Scientist: The surface our nanobody covers combines strands, a helix and an adjoining loop on the PUA domain of glutamate 5-kinase from Syntrophus aciditrophicus. Numbering runs sequentially along each chain, not by an antibody scheme.

Target: RGVLSIDAGARTAILEEGKSLLPSGIVGVEGDFIVGDPVTCVDRDGVPLAKGLVNYSAPDIRKIMGLKTSRIEQVLGHK

Starting binder: EVQLVESGGGVVQPGGSLRLSCAASGFTFSNYYLYWYRQAAGIERELIASILDDGITAYVDSVKGRFTISRDNSENTMYLQMNSLRAEDTGLYYCTALSKSVVTLNGGRGPLYWGQGTLVTVSS

Colleague: All structures and binding outcomes here are predicted by a model, not measured.

Scientist: What do the binder substitutions S101V and G110N do in CDR3?

Colleague: This mutant comes out ahead in the prediction and becomes the working design. S101 has no stable contact, whereas V101 meets target I14 and forms backbone hydrogen bonds with target K51 and L53. N110 turns a glancing contact with target G18 into a backbone bond. Either change may help anchor the loop.

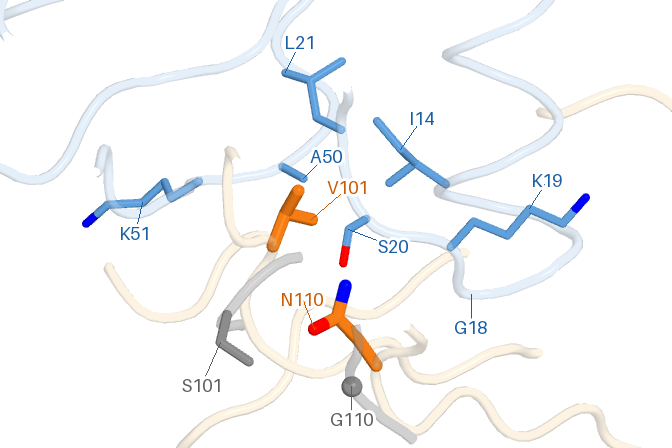
S101V and G110N near target I14, G18 and K51, with old side chains gray, new ones orange and target residues blue. These views use one predicted model apiece and draw its polar contacts as dashes; some don't hold up in repeat predictions, and the text doesn't count them.

Scientist: And V101D, T104D and N110G?

Colleague: That mutant falls behind. D104 bonds to target N55, but the earlier backbone bonds at all three positions disappear. A charged aspartate probably suits the spot beside target I14 poorly.

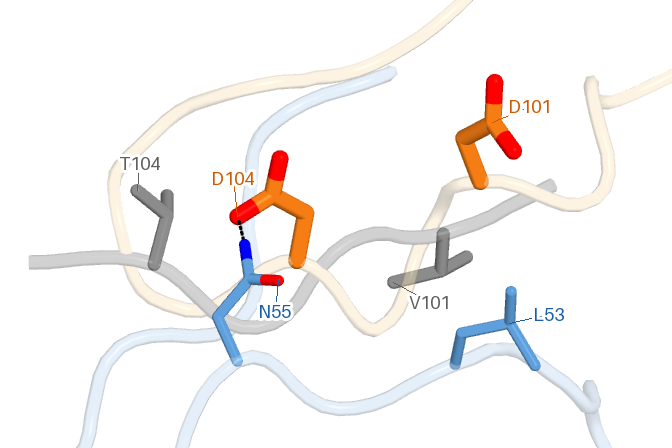
T104D and V101D near target L53 and N55, with the old binder overlaid on the new pose.

Scientist: What about Y33W and Y35W in CDR1, with T104I?

Colleague: Far behind. The tyrosines bond to the backbone of target K51 and L49, and T104 to that of target L21. Tryptophans may crowd the strand, but the mutant cannot be placed reliably enough to tell.

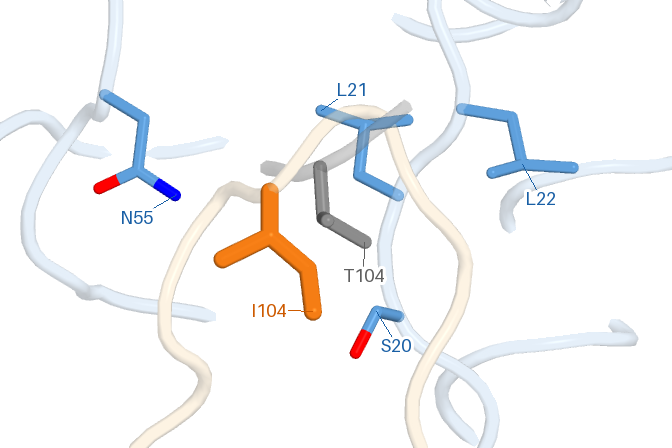
T104I near target S20, L21, L22 and N55.

Scientist: T104G by itself?

Colleague: It comes out ahead and is kept. Glycine retains the backbone bond to target L21, while binder V103 gains contact with target L4 and L53. Removing the side chain may let that neighbor settle deeper.

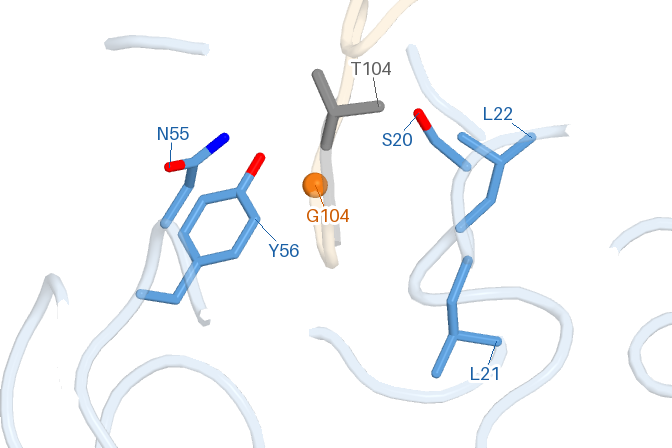
T104G near target L21, N55 and Y56.

Scientist: How does I56L fare in CDR2?

Colleague: Probably behind, so isoleucine stays. Both side chains rest against target P48, and the contacts don't explain the difference.

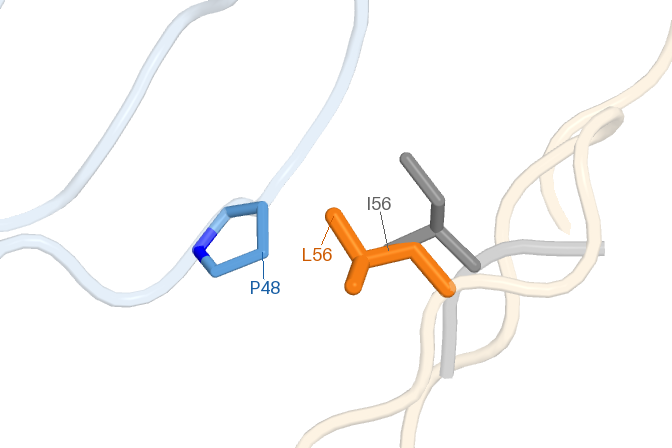
I56L beside target P48.

Scientist: Suppose we combine Y35V, V102Q and V103T.

Colleague: The prediction puts that far behind, without a trustworthy placement. In the working design, Y35 touches target L15, V102 bonds to target L21's backbone, and V103 sits among target L4, L21, L53 and V54. Burying threonine's hydroxyl there could be costly, though no substitution is isolated.

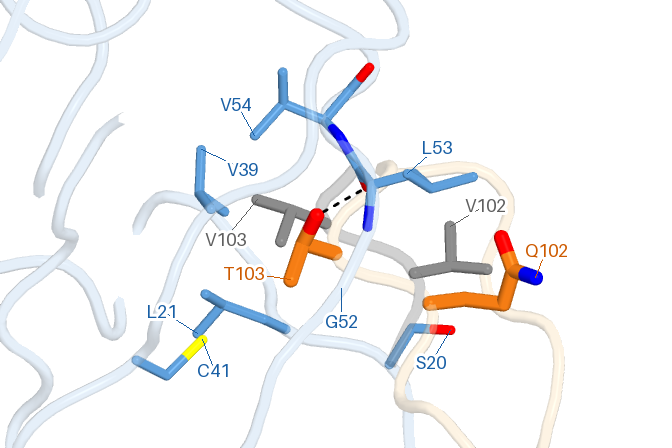
V103T and V102Q near target L21, L53 and V54.

Scientist: And G107T, further along CDR3?

Colleague: About level, so glycine stays. It only grazes target S20, and threonine finds no lasting partner. The salt bridge from binder R45 to target E16 goes without evident cost.

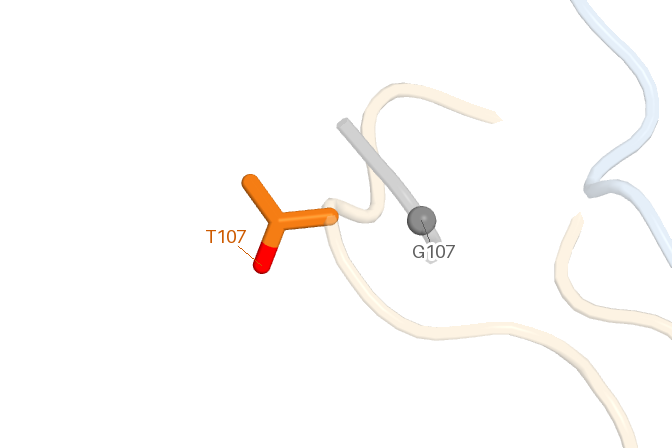
G107T, with the old binder overlaid on the new pose and no target residue near enough to draw.

Scientist: What happens with Y33N and L105A?

Colleague: The pair comes out ahead and joins the working design. N33 keeps tyrosine's contacts with target A50 and K51, hydrogen bond included, so the ring seems dispensable. A105 gives up leucine's contacts with target T69 and I72 and merely brushes L22 and Y56. Either could be responsible.

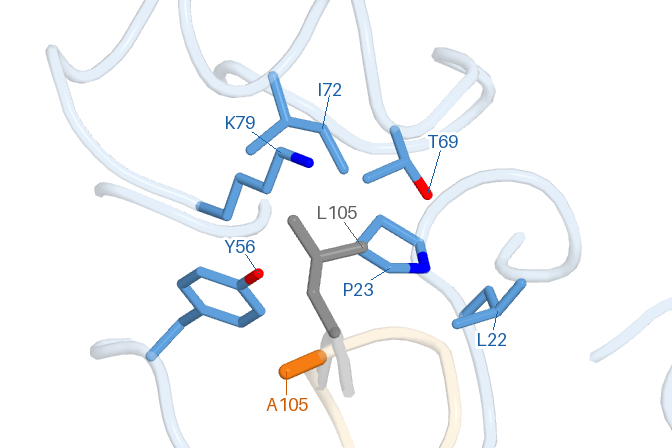
L105A near target L22, Y56, T69 and I72.

Scientist: N33T, D53W and N110L?

Colleague: This mutant lands far behind. T33 loses the hydrogen bond to target K51, which CDR2's W53 touches as aspartate does. L110 keeps the backbone bond to target G18 but loses the bond to K19. Those missing polar contacts may explain the drop.

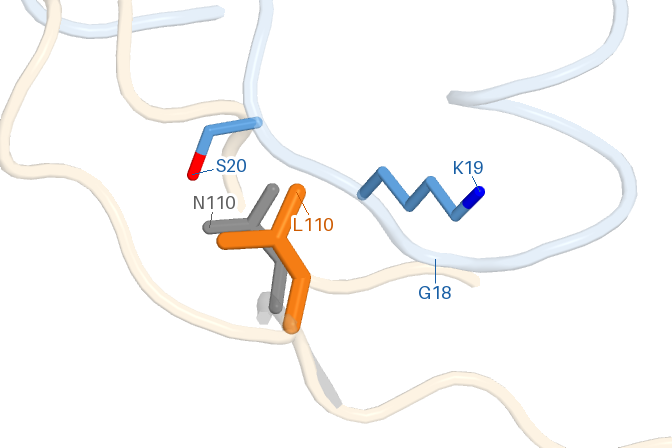
N110L beside target G18, K19 and S20.

Scientist: What does G104F do?

Colleague: It comes out behind. Phenylalanine keeps the backbone bond to target L21 and adds contact with N55, but binder V103 loses target L4 and L53. Those contacts arrive with glycine, suggesting that a side chain here displaces the valine.

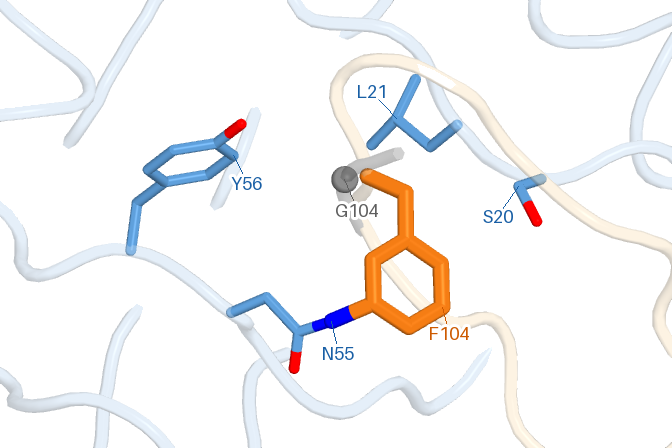
G104F near target L21, N55 and Y56.

Scientist: How about N33D, K100H and V102Q?

Colleague: Ahead in the prediction, and all three carry forward. Each keeps its predecessor's main target partner: K51 for D33, L53 for H100 and L21 for Q102. Binder V101 now reaches target L21, and V103 adds a bond to target N55. Aspartate may complement the nearby lysine's charge, but its share is unknown.

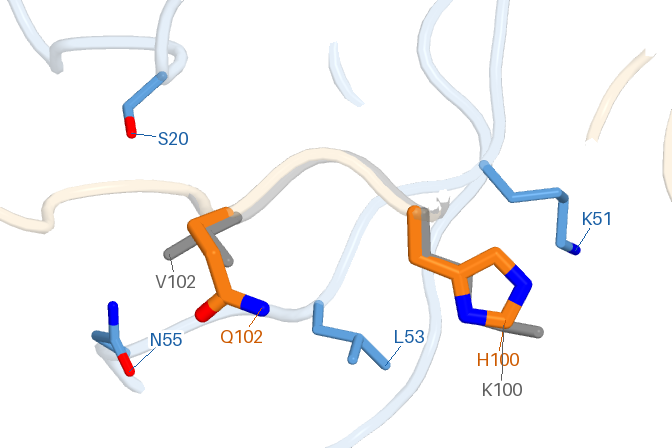
V102Q and K100H near target S20, K51, L53 and N55.

Scientist: And A58S with H100L?

Colleague: They come out roughly even and are not kept. In CDR2, serine turns alanine's faint contact with target P48 into a hydrogen bond. L100 touches target K51 as well as histidine's partner, L53. The additions bring no clear benefit.

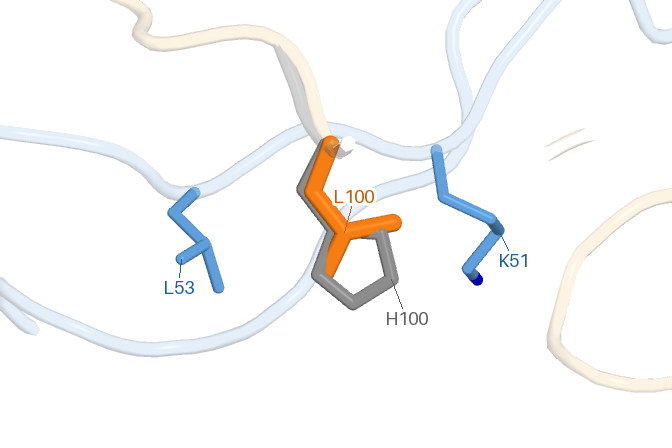
H100L beside target K51 and L53.

Scientist: H100W with V101M?

Colleague: That puts the mutant behind. W100 adds target P38 and K51, and M101 adds target C41 and G52 while keeping valine's backbone bonds. Binder N110 swaps a bond from target K19 to G18. The extra bulk may shift the loop unfavorably.

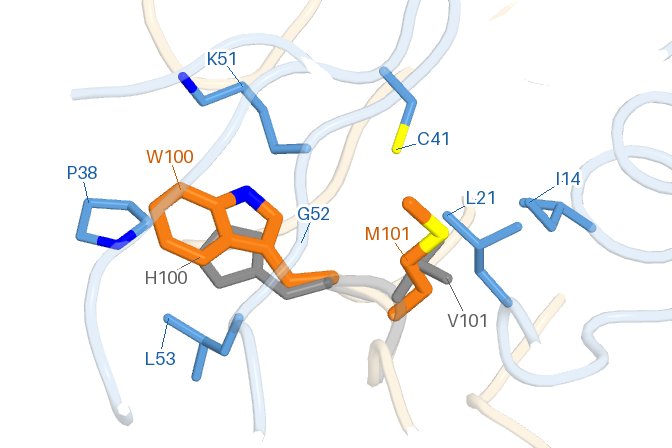
V101M and H100W near target I14, P38, C41 and L53.

Scientist: What of V103W and G108T?

Colleague: They come out far behind. T108 bonds to target S20, which glycine only skims. But W103 leaves valine's pocket for target P23, I26 and Y56, losing its backbone pairing with L53 and N55. Binder G104 also loses its bond to target L21. Tryptophan is probably too large for the pocket.

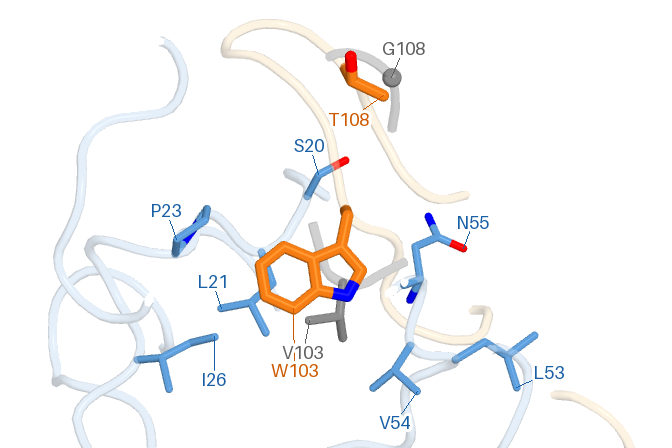
V103W and G108T near target S20, P23, I26 and V54.

Scientist: And D33W with V103L?

Colleague: Far behind as well. W33 spreads along target P48 to K51 without aspartate's hydrogen bond, and binder D54 loses its salt bridge to K51. L103 shifts from target L4 toward I26 and I61, losing its backbone pairing with N55. Either enlargement could be at fault.

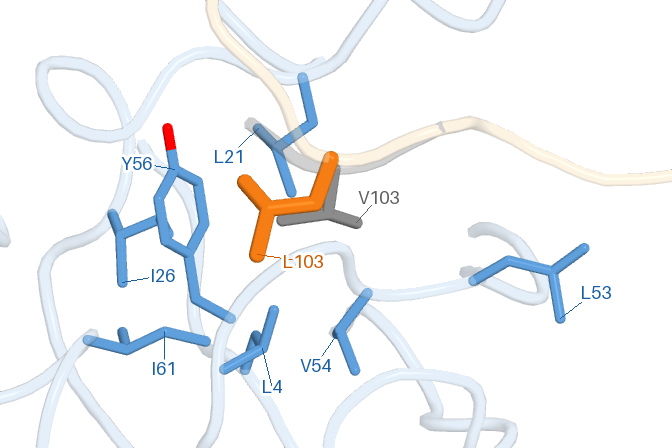
V103L among target L4, L21, I26, V54 and I61.

Scientist: Where do Y35M and G107Q land?

Colleague: About level, leaving the working design unchanged. Methionine loses tyrosine's bond to target L49 and scarcely reaches L15, so that bond seems expendable. Q107 replaces glycine's slight contact with target S20 with nothing stable.

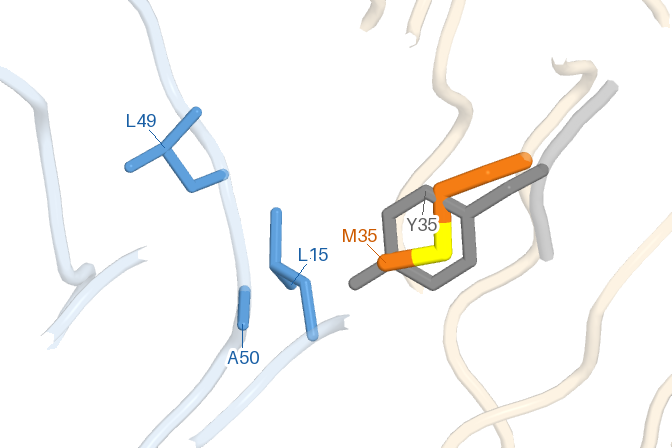
Y35M near target L15, L49 and A50.

Scientist: What about D33N, A58S and N110P?

Colleague: The prediction places this mutant far behind. S58 again bonds to target P48, but N33 loses the bond to target K51, and P110 those to target G18 and K19. Proline, lacking a backbone NH to donate, is the likeliest cause, since N33 and S58 each appear in mutants that hold up.

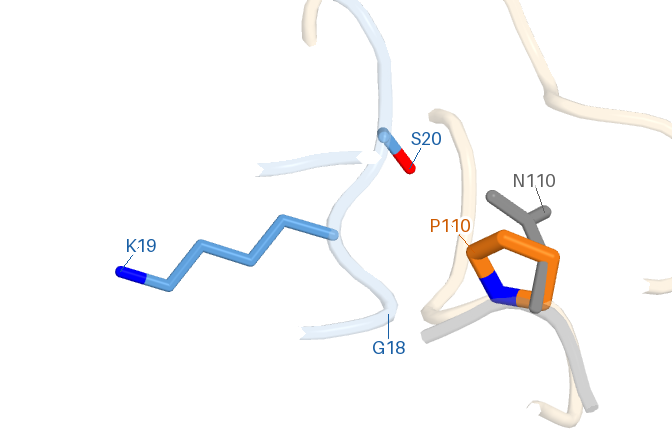
N110P beside target G18, K19 and S20.

Scientist: Which design is best overall?

Colleague: The one carrying Y33D, K100H, S101V, V102Q, T104G, L105A and G110N. It comes out far ahead of the start, with moderate confidence in its predicted interface.

Final binder: EVQLVESGGGVVQPGGSLRLSCAASGFTFSNYDLYWYRQAAGIERELIASILDDGITAYVDSVKGRFTISRDNSENTMYLQMNSLRAEDTGLYYCTALSHVQVGANGGRNPLYWGQGTLVTVSS

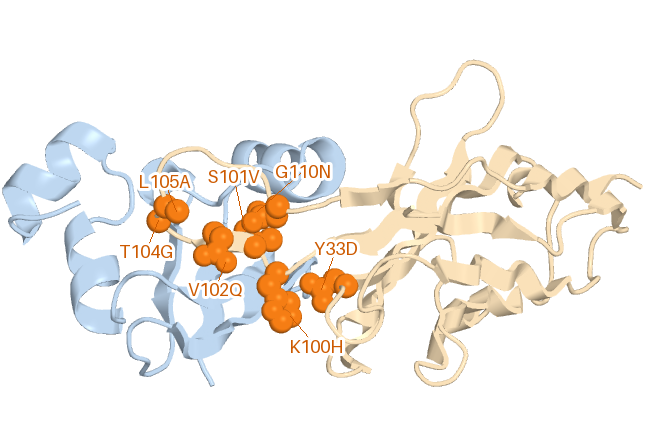
The final complex, with the target pale blue, the binder pale orange and side chains differing from the start as orange spheres.

Scientist: So what does this target want from a binder?

Colleague: The predictions favor a CDR3 whose backbone pairs with target K51, L53 and N55 on one side and G18 and L21 on the other. On the binder, that goes with compact, nonpolar valines at 101 and 103, glycine at 104 and a hydrogen-bonding asparagine at 110. They also favor aspartate or asparagine at binder 33 bonding to target K51's backbone, with binder D54 meeting its charge.

Binder positions 58 and 107 look tolerant, and 35 accepts methionine. The changes to avoid, mostly inferred from combined substitutions, are charge or bulk at 101, polarity or bulk at 103, a side chain at 104, tryptophan at 33, and proline or leucine at 110.